Variants of an antibody Fv against ThiS

The starting design is an antibody Fv set against the sulfur carrier protein ThiS from Bacillota, its heavy chain mainly on a short helix and its light chain on the neighbouring loop and C-terminal tail. Every structure and change in binding here is computed, not measured.

Target: MIVNGKEKKQETPISLTEFLTREGYDGQRVAVEKNGEIIPRAKHPDIQLSDIDTLEIVHFVGGG

Starting design: VH: QITLKESGPTLVKPTQTLTLTCTFSGFSFNTPLLQMSWIRQPPGKALEWLASISSSDSKLNNPSLKSRLTVTKDTSKNQVVLTMTNMDPVDTATYYCARDDLNLKRRERDDIWGQGTLVTVSS VL: DIQMTQSPSSLSTSVGDRVTITCRASQDVFNLVAWYQQKPGKAPKLLIYAADRLASGVASRFSGSGSGTDFTFTISSLQPEDVATYFCQQDLGEPETFGQGTKLEIK

Backbone model:
């Protein structure tokens, strides 16, 4: 799996929400692009990640 | 054919708890990115998102109303239920349930809304 | 909350005219903007999602553009059945929020 241009091995499937928590991201303060598609926050728990995925994770300053 | 229908009381008194049921048909609530949402619209005003629930039972509530809202599902009855406590006249609105089906791989999105139910909060 | 501000609040124009409605987000929402049509007494209908993608079954005269904070919704040639209120919506933040709406009429 590629995360922000760096290799990160992911041997078993994991949800996007679990991945963000495990890696220390604040899910309320990031935008996630998976394989070229920006994921609405409400969908994060239902997105499954595998070792073939490419993620771009961007912090943003939320107003709420 | 996919259908959604909101049901519940149309008149509630201030401080009472509102329970609305969305009964759906024509699909199984088991697709990964499928969500059911509750949205309200006060007369002549903007839409306001209330709560969402996914097929995996992930739940989101509008933070400004979080302590008042509970959303649940019963897939055996094809129902999604909204409970909203401590109703006030400002909560008078048409309440909609909506189905959002997003397919990221195919780059497709469909929505289906119920016709809505007007809930009036008055003494 | 991320605020969505629409302009204009109302618009009166002729059949066949090009209609343009704008929406500004209070912060960067990337491309996570949708546009809805709501006819009087009816539920909203999704027209555009991800800023520029047509929802299933939506006529090609509807389009969207933009990214970041500034978004545009366009009807290339207004038809009589397009009389409605139009809303933008963002779904990057929690809560999802809607614009106040633009009421479109035919003169």
């Amino acid at each position: 799996m590629i995360v922000n241009g760096k290799e990160k091995k992911q041997e078993t499937p994991i949800s996007l929400t679990e991945f963000l928590t495990r890696e220390g991201y604040d899910g309320q303060r990031v935008a996630v692009e998976k394989n070229g598609e920006i994921i609405p926050r409400a969908k994060h728990p239902d997105i499954q990640l595998s070792d073939i995925d490419t993620l771009e994770i961007v912090h943003f300053v939320g107003g709420g | 054919q996919i259908t959604l229908k909101e049901s519940g009381p149309t008149l509630v008194k201030p401080t009472q708890t509102l329970t609305l049921t969305c009964t759906f048909s024509g699909f199984s609530f088991n697709t990964p990115l499928l969500q059911m949402s509750w949205i309200r619209q006060p007369p002549g005003k903007a839409l306001e998102w209330l709560a969402s629930i996914s097929s995996s039972d992930s739940k989101l509530n509008n933070p400004s109303l979080k302590s008042r809202l509970t959303v649940t599902k019963d897939t055996s009855k094809n129902q999604v239920v909204l409970t909203m406590t401590n109703m006030d006249p400002v909560d008078t609105a048409t309440y909609y349930c909506a189905r959002d089906d997003l397919n990221l791989k195919r780059r497709e999105r469909d929505d289906i809304w119920g016709q809505g139910t007007l809930v009036t909060v008055s003494s | 909350d991320i605020q969505m501000t629409q302009s204009p609040s109302s618009l009166s124009t002729s059949v066949g005219d090009r209609v343009t409605i704008t929406c500004r987000a209070s912060q960067d929402v990337f491309n996570l903007v949708a546009w809805y049509q709501q006819k009087p007494g009816k539920a909203p209908k999704l027209l555009i999602y991800a800023a520029d993608r047509l929802a299933s079954g939506v006529a090609s005269r509807f389009s969207g553009s933009g990214s970041g904070t500034d978004f545009t919704f366009t009807i290339s040639s207004l038809q009589p059945e397009d009389v409605a209120t139009y809303f933008c919506q963002q779904d990057l933040g929690e809560p999802e929020t809607f614009g106040q709406g633009t009421k479109l009429e035919i003169k």

Numbering runs sequentially along each chain. Heavy-chain L33 lies against target K43, D46 and I47, heavy-chain S54 and S56 hydrogen-bond to target D46, and heavy-chain D100 pairs with target K43. Heavy-chain R107 and light-chain R53 form salt bridges with target E37. Light-chain F30, L32 and L92 cover a nonpolar patch of target A31, I38, P40 and F60. This design is the first incumbent, the best so far, on which each trial builds.

1. Is L to K at heavy-chain position 33 neutral for binding? No, it is predicted to be detrimental. Leucine touches target K43, D46 and I47, whereas lysine keeps no lasting contact. A positive charge may be unwelcome beside target K43, and the incumbent stays.

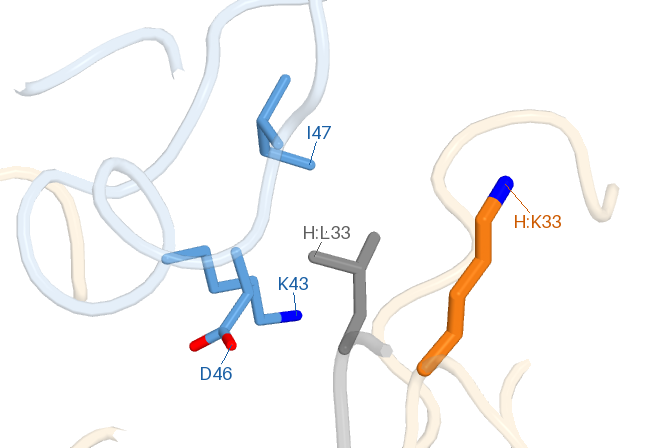
L to K at heavy-chain position 33, with the old side chain gray, the new one orange, and target K43, D46 and I47 blue. In every panel, a dashed line is a polar contact in that particular model; the description keeps to bonds found in a majority of the models.

2. Would Q to K at heavy-chain position 35, with L to W at light-chain position 92 and G to Q at light-chain position 93, raise or lower binding? Lower it, the prediction says. Tryptophan covers more of the nonpolar patch, and the new glutamine hydrogen-bonds to target R41. But lysine gives up a hydrogen bond to the backbone of target A42 and sits near target K43. Repulsion may outweigh the gains, though no edit is isolated, and none is kept.

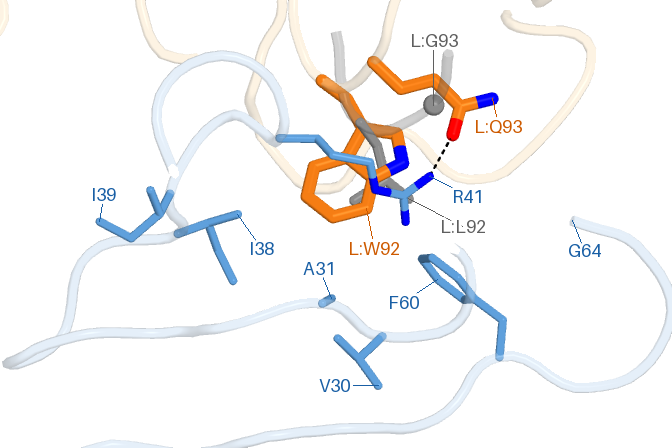
L to W at light-chain position 92 and G to Q at 93, with target A31, I38, R41 and F60.

3. If the light chain carried L to F at position 92 and G to V at position 93, would binding strengthen? Yes, it is predicted to. Phenylalanine keeps leucine's contact with target F60 and adds A31 and I38, while valine rests against target R41, which glycine only grazes. Fuller nonpolar contact plausibly helps, and the pair enters the incumbent together.

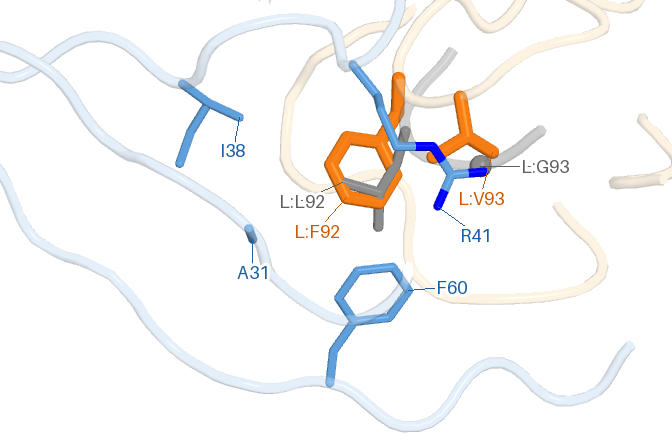
L to F at light-chain position 92 and G to V at 93, with target A31, I38, R41 and F60.

4. Would you say S to W at heavy-chain position 54 makes a better or a worse binder? A far worse one, as modelled. Serine hydrogen-bonds to target D46, and with tryptophan the Fv cannot be placed reliably. The site probably needs something small and polar, so serine stays.

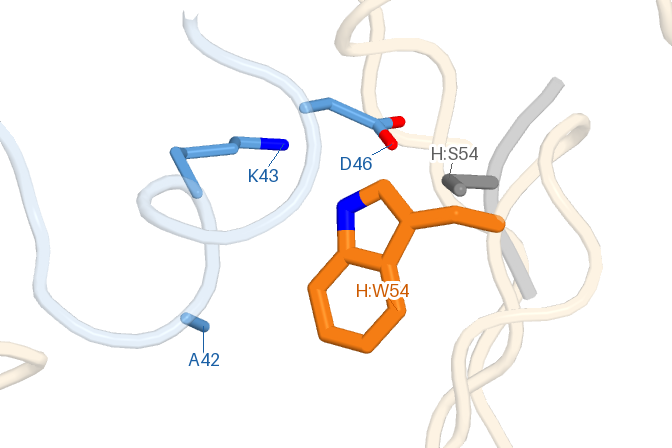
S to W at heavy-chain position 54, with target A42, K43 and D46.

5. Which better describes the variant with D to V at heavy-chain position 101, stronger than the incumbent or weaker? Stronger, by prediction, and it becomes the incumbent. Neither residue holds a contact with the target, but heavy-chain R107 gains a hydrogen bond to the backbone of target N35. The effect may be indirect, through the loop's shape or charge.

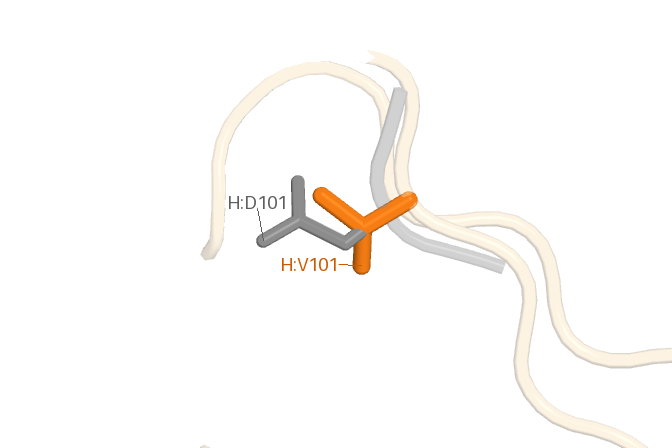
D to V at heavy-chain position 101, with no target residue near enough to draw.

6. Are S to Q at heavy-chain position 54, S to A at heavy-chain position 56 and E to I at light-chain position 94 neutral together? No, they are predicted to be severely detrimental. In the incumbent, the serines bond to target D46 and the glutamate pairs with target R41. The variant has no dependable placement, so blaming the loss of these polar contacts is an inference. All are dropped.

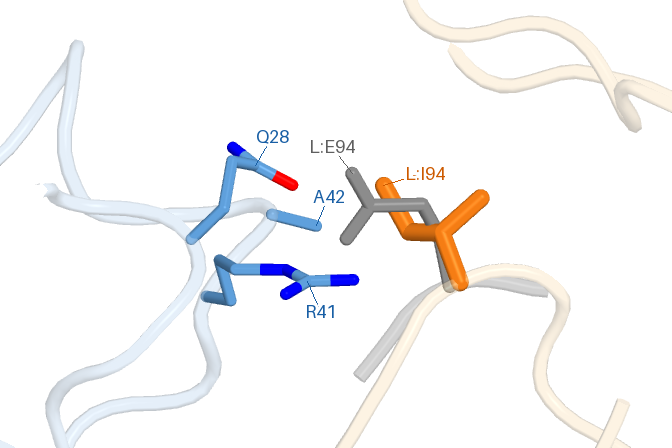
E to I at light-chain position 94, laid onto the earlier design's pose, with target Q28, R41 and A42.

7. Should we expect L to F at heavy-chain position 33 to raise or lower binding? Lower it, most likely. Phenylalanine keeps leucine's contact with target I47 but loses D46, and heavy-chain R107 lets go of target N35. The larger ring may fit poorly despite being nonpolar, and leucine remains.

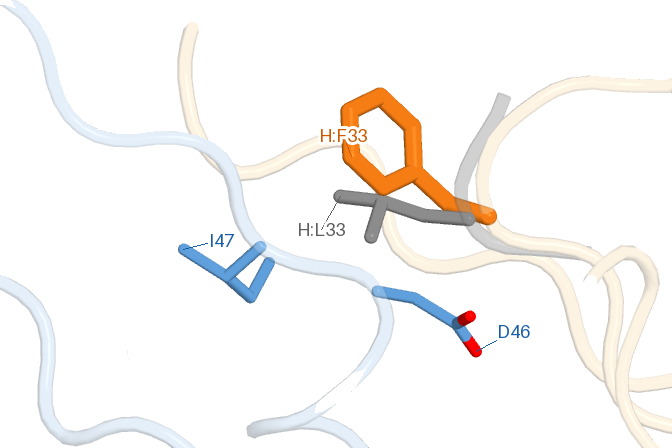
L to F at heavy-chain position 33, with target D46 and I47.

8. With L to W at heavy-chain position 102, R to H at heavy-chain position 107 and V to Y at light-chain position 93, would binding get stronger? No, it is computed to weaken, and the incumbent holds. Tryptophan adds target P40 and tyrosine adds target F60, but histidine reduces the salt bridge with target E37 to a hydrogen bond. The lost charge may matter more than the added surface, although the edits cannot be separated.

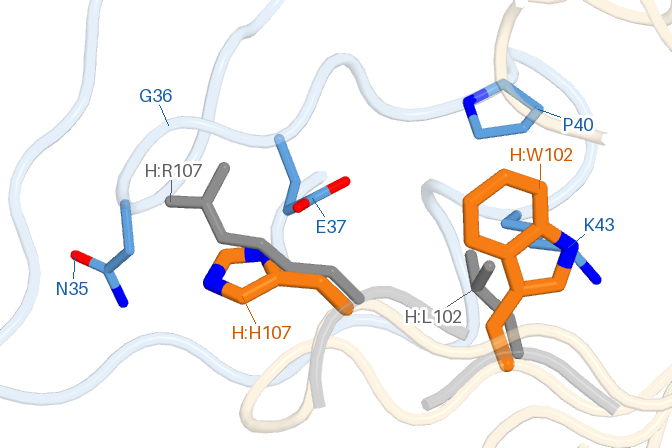
R to H at heavy-chain position 107 and L to W at 102, with target N35, E37, P40 and K43.

9. Can you judge whether L to M at heavy-chain position 102 gives a better or a worse binder? Neither; predicted binding stays comparable. Methionine retains the contact with target K43 and adds P40. These similarly sized nonpolar side chains seem interchangeable here, and leucine is retained.

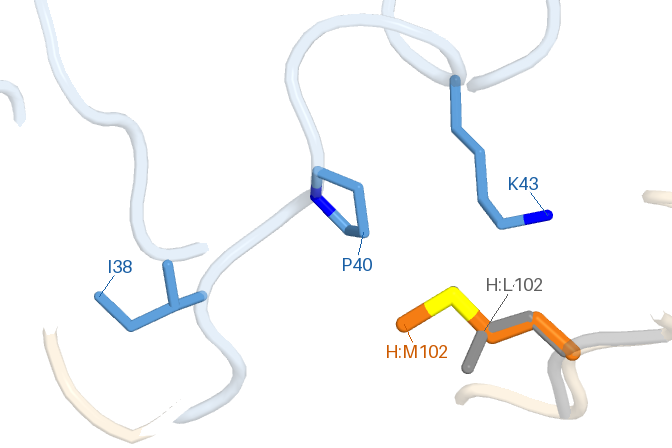
L to M at heavy-chain position 102, with target I38, P40 and K43.

10. Is a variant with L to D at heavy-chain position 33, N to D at light-chain position 31 and E to Q at light-chain position 94 stronger or weaker? Much weaker, by prediction, and it is set aside. Beforehand, leucine meets target D46 and I47, asparagine skims target I38, and glutamate pairs with target R41. Aspartate near target D46 could be repelled, but no trustworthy arrangement emerges to confirm this.

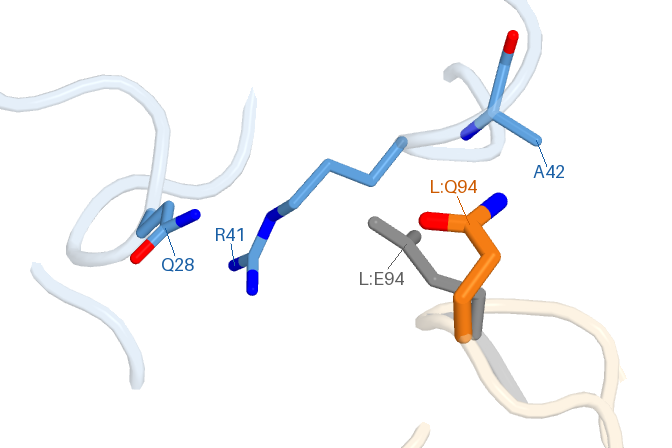
E to Q at light-chain position 94, with target Q28, R41 and A42.

11. Is R to H at light-chain position 53 a neutral edit? No, modelled binding falls, so arginine stays. Its salt bridge with target E37 gives way to a glancing touch. Histidine is shorter and mostly uncharged, which suggests that reach and positive charge matter here.

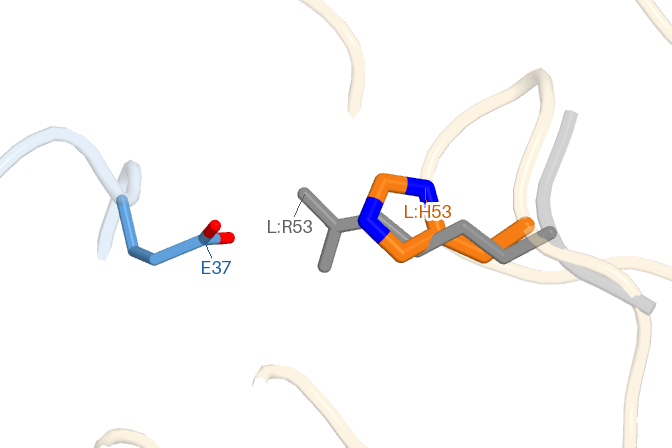
R to H at light-chain position 53, with target E37.

12. Would S to P at heavy-chain position 28, Q to S at heavy-chain position 35 and D to S at light-chain position 52 raise or lower binding? Neither; it is expected to stay about level. Heavy-chain S35 preserves the hydrogen bond that glutamine now makes to target K43, and the other positions make no sustained contact before or after. The incumbent is unchanged.

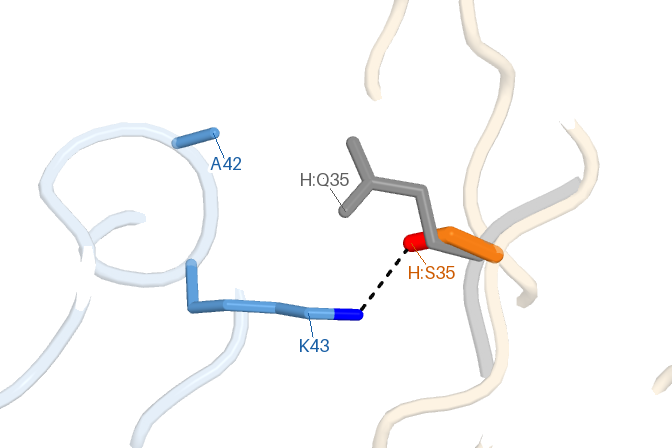
Q to S at heavy-chain position 35, with target A42 and K43.

13. If the heavy chain carried L to G at position 33, L to V at position 34 and K to E at position 105, would binding strengthen? No, it is predicted to stay about the same, and nothing is kept. Glycine loses target D46 and I47 and merely brushes K43, while the other edited positions remain off the interface. Heavy-chain L102 and L104 pick up target P40 and I47 respectively, perhaps compensating.

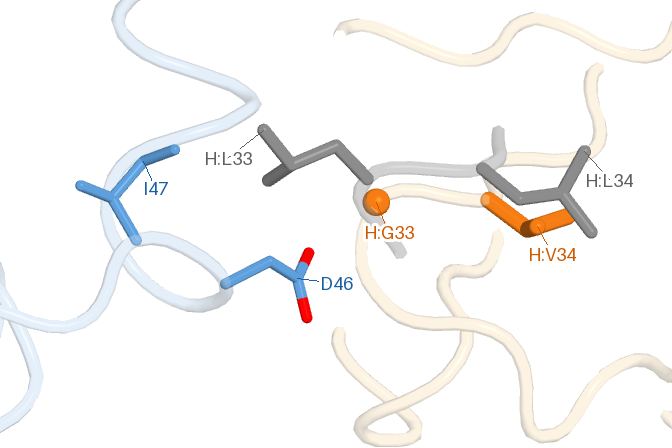
L to G at heavy-chain position 33 and L to V at 34, with target D46 and I47.

14. How would you assess L to E at heavy-chain position 104, R to K at heavy-chain position 107 and F to L at light-chain position 92, better or worse? A better binder, as computed, and the new incumbent. Glutamate trades target I39 for a salt bridge with K34 and contact with I47. Lysine keeps the bridge to target E37 but loses N35, leucine relinquishes target A31 and I38, and light-chain E94 shifts from target R41 to A42. The new charge pair is a plausible cause, though untested alone.

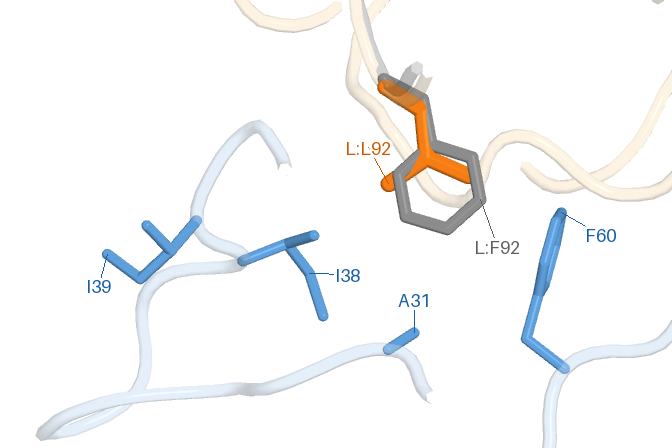
F to L at light-chain position 92, with target A31, I38, I39 and F60.

15. Which fits L to R at heavy-chain position 33, S to R at heavy-chain position 54 and V to Q at light-chain position 93, stronger or weaker? Far weaker, by prediction, so the incumbent stands. The original heavy-chain residues hold target D46 and the helix around it, while valine lies against target R41 and F60. The variant's position is uncertain, but the arginines may crowd the helix and repel target K43.

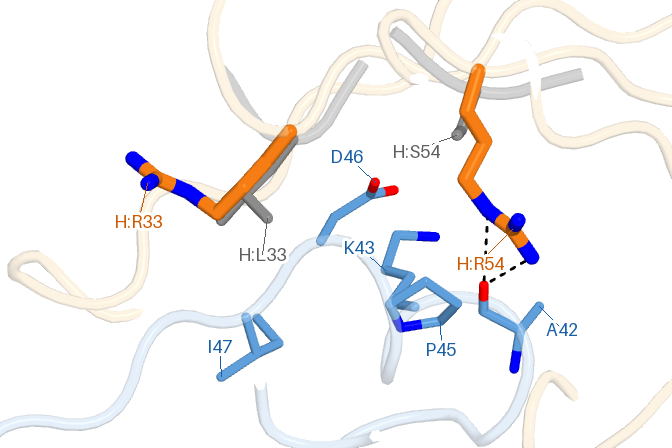
L to R at heavy-chain position 33 and S to R at 54, with target K43, D46 and I47.

The best design overall comes from trial 14 and is predicted to bind far better than the start. It carries heavy-chain V101, E104 and K107 and light-chain V93, with light-chain position 92 back at leucine.

Final design: VH: QITLKESGPTLVKPTQTLTLTCTFSGFSFNTPLLQMSWIRQPPGKALEWLASISSSDSKLNNPSLKSRLTVTKDTSKNQVVLTMTNMDPVDTATYYCARDVLNEKRKERDDIWGQGTLVTVSS VL: DIQMTQSPSSLSTSVGDRVTITCRASQDVFNLVAWYQQKPGKAPKLLIYAADRLASGVASRFSGSGSGTDFTFTISSLQPEDVATYFCQQDLVEPETFGQGTKLEIK

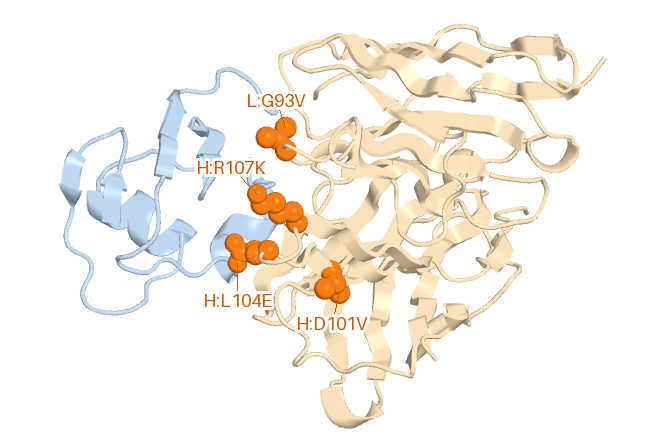
The final complex, with the target pale blue, the binder pale orange and side chains that differ from the start as orange spheres.

What, then, does ThiS want from a binder? The predictions favor complementary charges: positive side chains at light-chain 53 and heavy-chain 107 for target E37, and acidic ones at heavy-chain 100 and 104 for target K43 and K34. They favor small hydrogen-bonding residues at heavy-chain 54 and 56 for target D46, leucine at heavy-chain 33, and valine over aspartate at heavy-chain 101. Light-chain 30, 32, 92 and 93 supply nonpolar cover for target A31, I38, P40 and F60. Several of these preferences rest only on modelled contacts or grouped edits. The clearest things to avoid, each predicted to weaken binding on its own, are tryptophan at heavy-chain 54, lysine or phenylalanine at heavy-chain 33, and histidine at light-chain 53.